# Designing a nanobody against a four-helix bundle copper-binding protein

The target was a four-helix bundle copper-binding protein from unclassified Candidatus Margulisiibacteriota.

Target sequence: MAKILELSDQIRECIGITKDCANTCTETQTYCLQLGGNHAELNHMRMLLDCTEMCNTCSDVMMRGSDYYQSICYTCAEICEWTAASCDQFEDMKMGMCADTCRQCANVCRQMSGKMGERSAA

Starting nanobody, numbered sequentially along the chain: QVQLQESGGGSVQAGGSLTLSCAASGYTYNTLMMGWFRQAPGKENEGVAAIRFIVDKLTYADSVKGRFTISRDNAKDTVYLRMNSLKPEDTAIYYCASQAYYRGYGVLKDYWGQGTQVTVSS

Here is the predicted structure of the unmutated complex.
Amino acid sequence: MAKILELSDQIRECIGITKDCANTCTETQTYCLQLGGNHAELNHMRMLLDCTEMCNTCSDVMMRGSDYYQSICYTCAEICEWTAASCDQFEDMKMGMCADTCRQCANVCRQMSGKMGERSAA
Amino acid sequence: QVQLQESGGGSVQAGGSLTLSCAASGYTYNTLMMGWFRQAPGKENEGVAAIRFIVDKLTYADSVKGRFTISRDNAKDTVYLRMNSLKPEDTAIYYCASQAYYRGYGVLKDYWGQGTQVTVSS
């Protein structure tokens, strides 16, 4: 077997978590549109869409071993936190599950950014 | 892998009480949620109660607030649903569910029990 780029176990786990978050946000978009009303409100839908795109980008950047993955993961973590907060304005369990997935994604992406994160001073 | 086994279902008269148990085996790492869903004849699956571990919050459907209590026994990896003041409308198959990452792969999975019947007669 030829030697190729080998990703650490930590990076592989983060790749999986970010892909699952993107998938969850995509499913949640459909769920919110089916319900309508406040679930389908523009700002909430935009956050779900942006989270989907950023999580997919972050995963792909890590998978390629790109030198920029730390910066992308940093931004991804912030977007995931905002998306989780948007989901938590609702009380239904589906939105809570999306919020939890986004928060876990943010946690691992923050670790991959190579920095303590902007809120770690507390 | 997480495996879920429900118990405690049965028949009860309106106003009565039941406690459902869900034993989780393989529950160890990165569990985001454990909870209960129910499906009544001719209706879609409904989230009933959940423990959201990242935010350390309990959530309940509006229809069961004040009557149902979800709790966890960490020593036995068991989640309980204490159901009081039962109504005929609570008649359904109750499913234990867990959302957790499969260790070592970063893959988010939904785990479901086989379901337990709860029947509330007037």

Every structure and every effect on binding described here was computed, not measured.

## 1. Arg52Gln and Gly106Ile

The first candidate combined Arg52Gln in CDR2 with Gly106Ile in CDR3, and the modelled interaction became far weaker. In the parent, here the starting nanobody, Arg52 formed salt bridges with target Asp88 and Asp100, while Gly106 only grazed the target. Neutral glutamine cannot replace that charge pairing, and isoleucine adds bulk, so either swap might explain why the candidate could not be placed reliably.

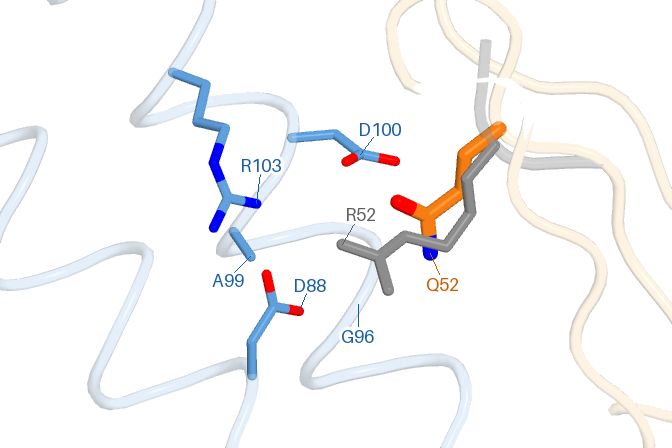
Arg52Gln, overlaid on the parent's pose near target Asp88, Asp100 and Arg103, with the old side chain gray, the new one orange and target residues blue. The close-ups each come from a single predicted structure, whose polar contacts are dashed; the text follows the consensus of the predictions, so the two can differ.

## 2. Leu108Pro

Leu108Pro in CDR3 weakened the modelled interaction sharply. Leu108 had rested against target Asp20 and hydrogen-bonded to it through its backbone. Proline lacks a backbone NH and restricts the loop's shape, which may be why no trustworthy pose emerged.

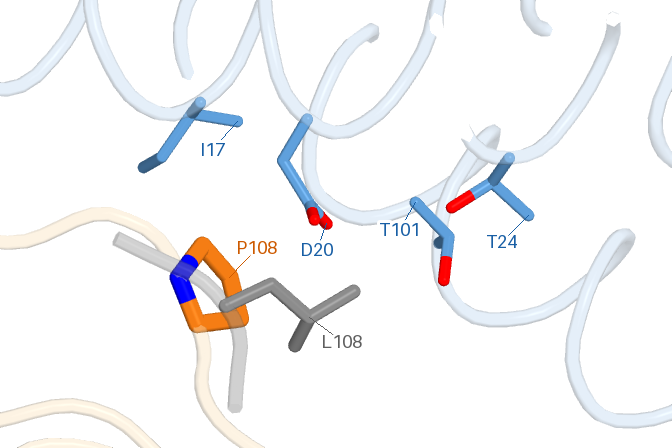
Leu108Pro with target Ile17, Asp20, Thr24 and Thr101.

## 3. Tyr101Arg

With Tyr101Arg in CDR3, the modelled interaction was weaker. The tyrosine had lain against target Ile17 and Gln104, and a flexible, charged chain probably covers that patch less well than a flat ring. The candidate's position on the target was uncertain.

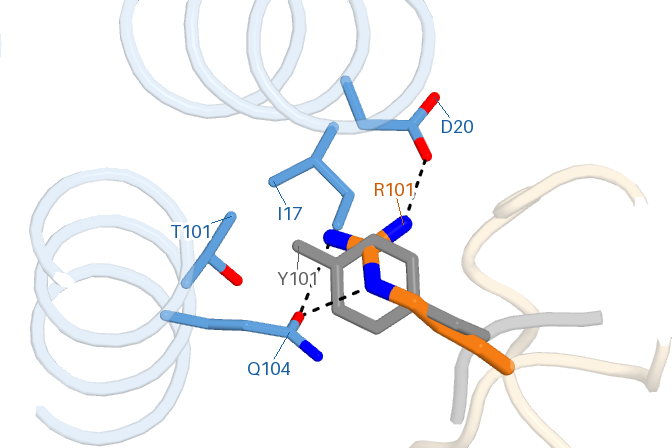
Tyr101Arg with target Ile17, Asp20, Thr101 and Gln104.

## 4. Tyr101Thr and Leu108His

Pairing Tyr101Thr with Leu108His left the modelled interaction much weaker. Threonine removed the ring that met target Ile17 and Gln104, and histidine replaced the greasy side chain beside target Asp20. With no dependable pose, neither swap could be singled out.

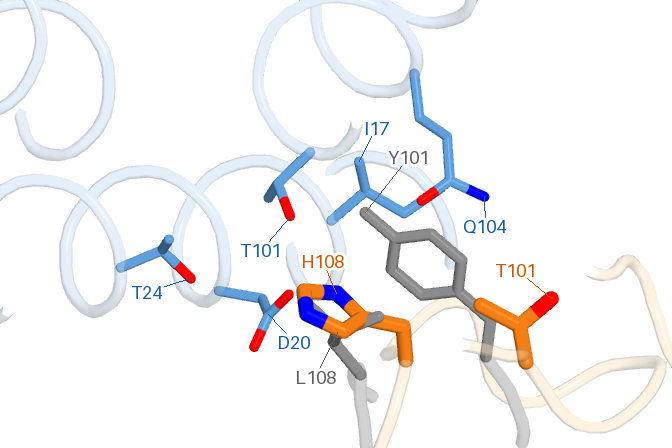
Tyr101Thr and Leu108His with target Ile17, Asp20, Thr24, Thr101 and Gln104.

## 5. Met33Trp

Met33Trp in CDR1 made the modelled interaction far stronger. Both side chains touched target Met97, but tryptophan's broad ring probably offers that nonpolar residue a better surface.

The surroundings shifted too. Binder Phe37 reached target Met97, Ile54 met target Asp100, and Thr59 hydrogen-bonded to the backbone of target Glu91. Binder Ala50 and Gln99 lost touch with target Met93 and Met97, respectively. This candidate became the parent.

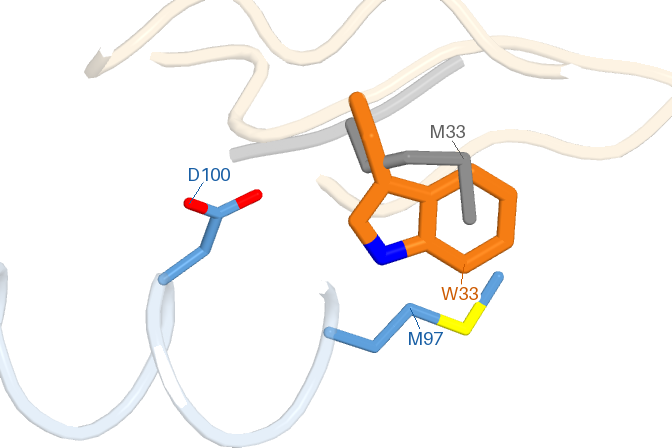
Met33Trp with target Met97 and Asp100.

## 6. Ile54Met

After Ile54Met in CDR2, the modelled interaction was essentially unchanged. Methionine kept isoleucine's contacts with target Asp100 and Arg103 and extended to Gln104. The added reach brought no clear benefit, and the parent stayed as it was.

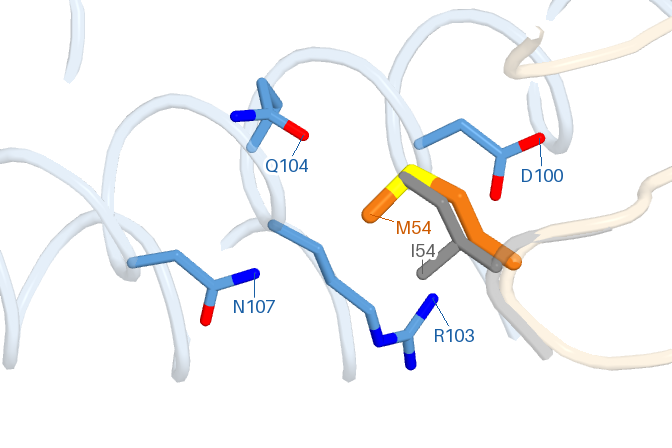
Ile54Met with target Asp100, Arg103, Gln104 and Asn107.

## 7. Trp33Phe

Trp33Phe weakened the modelled interaction. Phenylalanine still touched target Met97 and added Met93, but hydrogen bonds vanished elsewhere, from binder Thr59 to target Glu91 and from binder Gly104 to target Glu13. Aromatic character alone was apparently not enough, and the larger ring may seat the nanobody better.

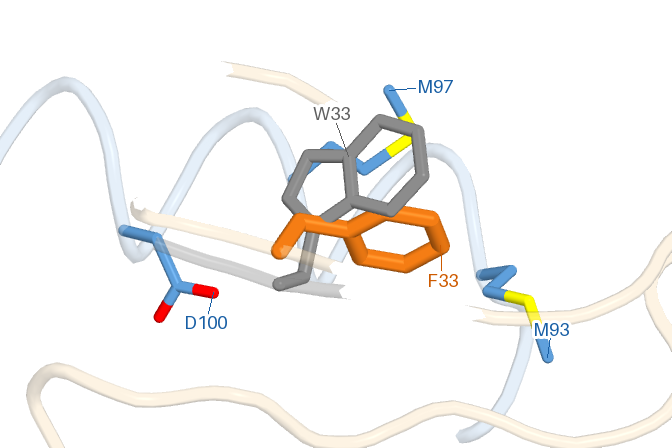
Trp33Phe with target Met93, Met97 and Asp100.

## 8. Arg103Phe and Leu108Val

The CDR3 swaps Arg103Phe and Leu108Val together produced a far weaker modelled interaction. Binder position 103 only brushed target Glu13, before and after. Valine kept the backbone hydrogen bond to target Asp20 but lost leucine's packing against Ile17, Asp20 and Thr101. Binder Arg52 and Thr59 also lost hydrogen bonds to the target backbone. The shorter side chain at 108 was a plausible cause, though it was not tested alone.

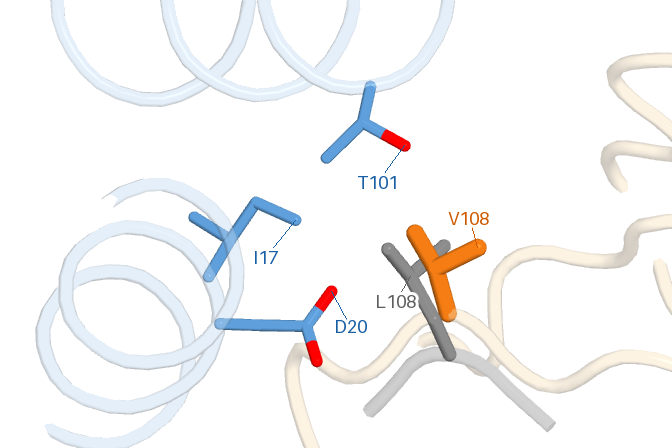
Leu108Val with target Ile17, Asp20 and Thr101.

## 9. Tyr101Gly

The modelled interaction weakened with Tyr101Gly. In this parent, tyrosine hydrogen-bonded to target Glu13 and lay against Glu13, Ile17 and Gln104, whereas glycine made no lasting contact. Binder Gly104 also let go of target Glu13, and Leu108 of target Thr101, suggesting that the ring helped support the loop.

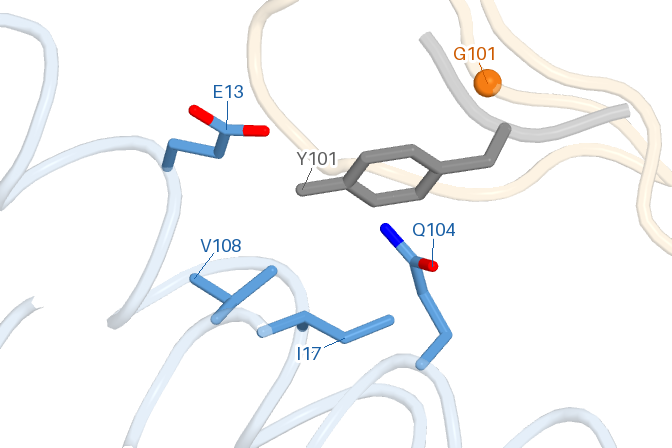
Tyr101Gly with target Glu13, Ile17, Gln104 and Val108.

## 10. Gly104His

Gly104His in CDR3 left the modelled interaction about where it was. Glycine's backbone hydrogen bond to target Glu13 disappeared, and histidine found no consistent partner. However, binder Arg103 formed a salt bridge with that same glutamate, perhaps offsetting the loss. The swap was not kept.

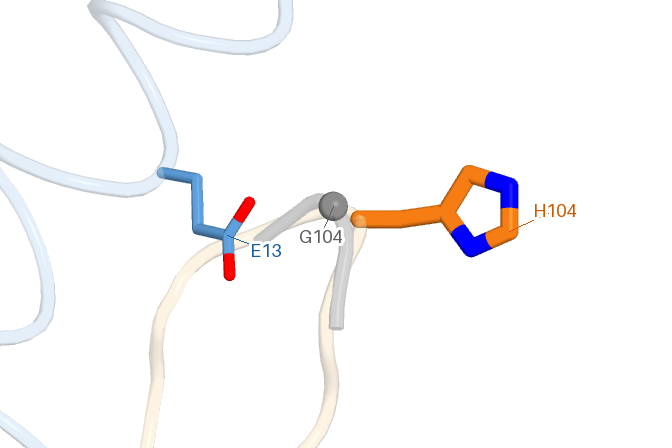
Gly104His with target Glu13.

## 11. Tyr101Leu

Tyr101Leu gave a weaker modelled interaction. Leucine only skimmed target Gln104, giving up tyrosine's contacts with Glu13 and Ile17, and binder Gly104 again lost its bond to target Glu13. Being hydrophobic did not seem to make up for the missing ring and hydroxyl.

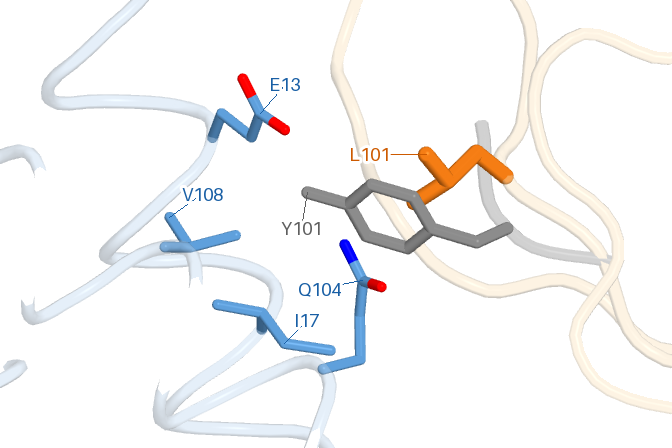
Tyr101Leu with target Glu13, Ile17, Gln104 and Val108.

## 12. Leu32Met and Ile54Met

Combining Leu32Met in CDR1 with Ile54Met strengthened the modelled interaction. Both methionines reached target Gln104 while retaining the earlier contacts, with target Asp100 for position 32 and with Asp100 and Arg103 for position 54. Long, unbranched chains may fit well along these polar side chains.

Ile54Met alone had made little difference, so the gain pointed to Leu32Met, either by itself or in partnership. Both swaps entered the parent.

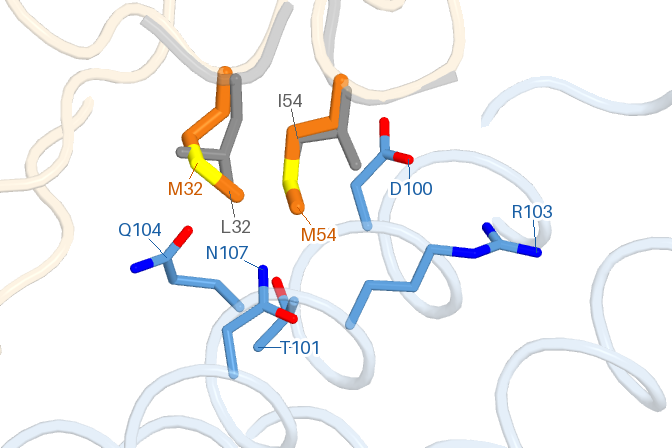
Leu32Met and Ile54Met with target Asp100, Thr101, Arg103, Gln104 and Asn107.

## 13. Gln99Phe

The modelled interaction grew stronger with Gln99Phe in CDR3. Glutamine had scarcely reached target Thr101, and phenylalanine had no persistent target contact, so the effect was probably indirect.

Binder Trp33 now pressed against target Asp100 and hydrogen-bonded to it, while Tyr101 gained a hydrogen bond to target Asp20. In exchange, binder Phe37 left target Met93 and Met97, and Thr59 lost its bond to target Glu91. The new ring may have repositioned its neighbours, and it was carried forward.

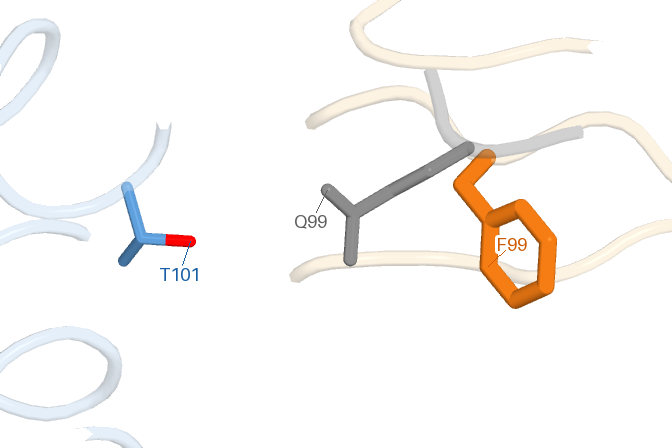
Gln99Phe with target Thr101.

## 14. Gly106Pro

Gly106Pro made the modelled interaction much weaker. In this parent, Gly106 shared a backbone-to-backbone hydrogen bond with target Ile17. Proline lost it and touched target Glu13 instead. Binder Trp33 also lost its hold on target Asp100, and Tyr101 its packing with target Asp20. This close approach probably depended on glycine's small size and flexible backbone.

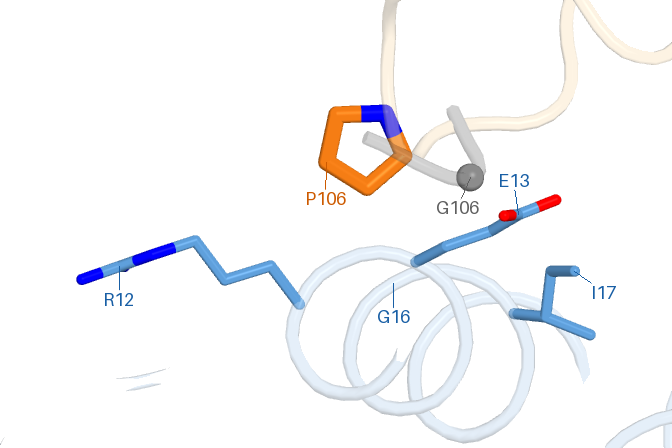
Gly106Pro with target Arg12, Glu13, Gly16 and Ile17.

## 15. Tyr101His

A far weaker modelled interaction followed Tyr101His. Histidine still met target Ile17 and Gln104 but lost both the packing and the hydrogen bond with Asp20, probably because it is shorter. Binder Met32 also slipped off target Asp100. New contacts elsewhere, including a backbone bond from binder Leu108 to target Asp20, did not compensate.

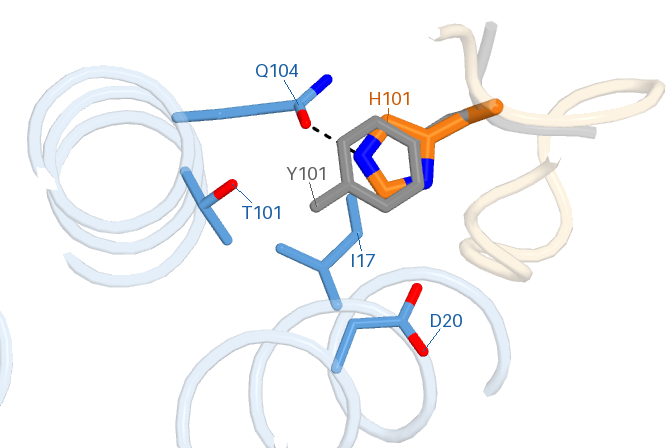
Tyr101His with target Ile17, Asp20, Thr101 and Gln104.

## 16. Tyr101Phe

Tyr101Phe, which removes only a hydroxyl, weakened the modelled interaction greatly. The ring kept target Ile17 and Gln104 and added Glu13 and Val108, but it no longer engaged Asp20. Binder Trp33 and Arg52 also lost packing against target Asp100, despite gains elsewhere. The hydroxyl seemed to anchor the ring, and perhaps the wider interface with it.

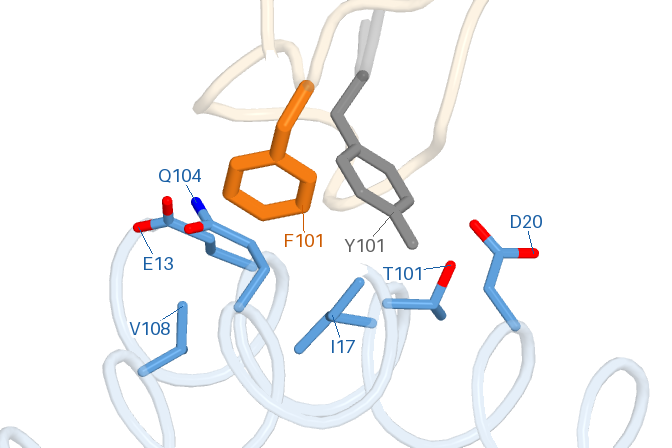
Tyr101Phe with target Glu13, Ile17, Asp20, Thr101, Gln104 and Val108.

## 17. Arg52Gly

With Arg52Gly, the modelled interaction was far weaker. Removing the side chain took away the salt bridges to target Asp88 and Asp100 and the packing against Gly96, and no reliable pose remained. Arginine's pairing with the acids evidently outweighed any repulsion from nearby target Arg103.

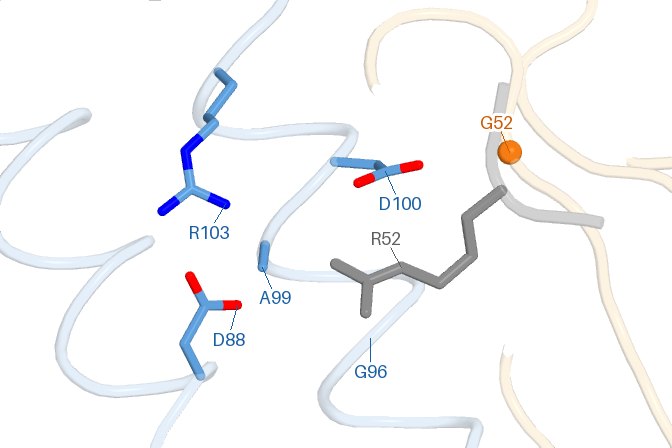
Arg52Gly with target Asp88, Gly96, Ala99, Asp100 and Arg103.

## The resulting design

The best design was candidate 13, carrying Leu32Met, Met33Trp, Ile54Met and Gln99Phe. Its modelled interaction was far stronger than the starting nanobody's, and its interface was predicted with confidence.

Final sequence: QVQLQESGGGSVQAGGSLTLSCAASGYTYNTMWMGWFRQAPGKENEGVAAIRFMVDKLTYADSVKGRFTISRDNAKDTVYLRMNSLKPEDTAIYYCASFAYYRGYGVLKDYWGQGTQVTVSS

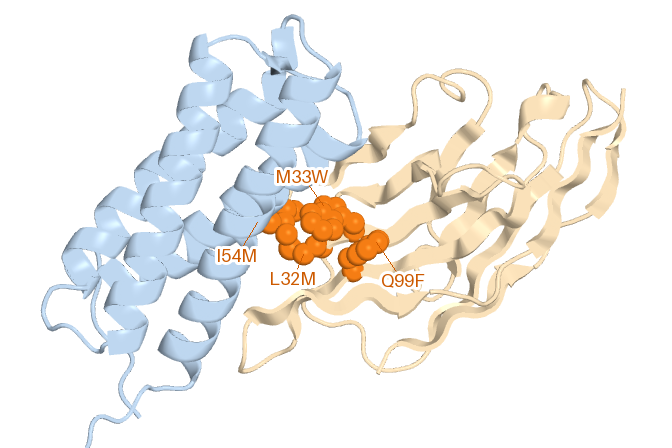
The whole final complex, with the target pale blue, the binder pale orange and the side chains that differ from the start as orange spheres.

## What this target wants from a binder

The predictions favored a binder built around the target's aspartates and nearby nonpolar surface. Binder Arg52 supplied a long, positive side chain between target Asp88 and Asp100. Trp33 covered target Met97 and hydrogen-bonded to Asp100. Tyr101 combined a ring against target Ile17 and Gln104 with a hydroxyl for Asp20, and no replacement tried matched it.

Around those anchors, the models favored the methionine pair at binder positions 32 and 54, along target Asp100 and Gln104, and phenylalanine at 99, apparently as indirect support. Binder Val55 against target Arg103, Thr59 against Met93 and a salt bridge from Lys65 to Glu91 rounded out the final interface, though none was tested by a swap.

The predictions argued against removing the binder's charge at 52, shrinking its ring at 33 or dropping its hydroxyl at 101. They also favored keeping Gly106, whose backbone met target Ile17, and Leu108, with proline faring badly at both positions. Extra contacts alone did not ensure a stronger modelled interaction, especially when they came at the expense of those with target Asp20 and Asp100.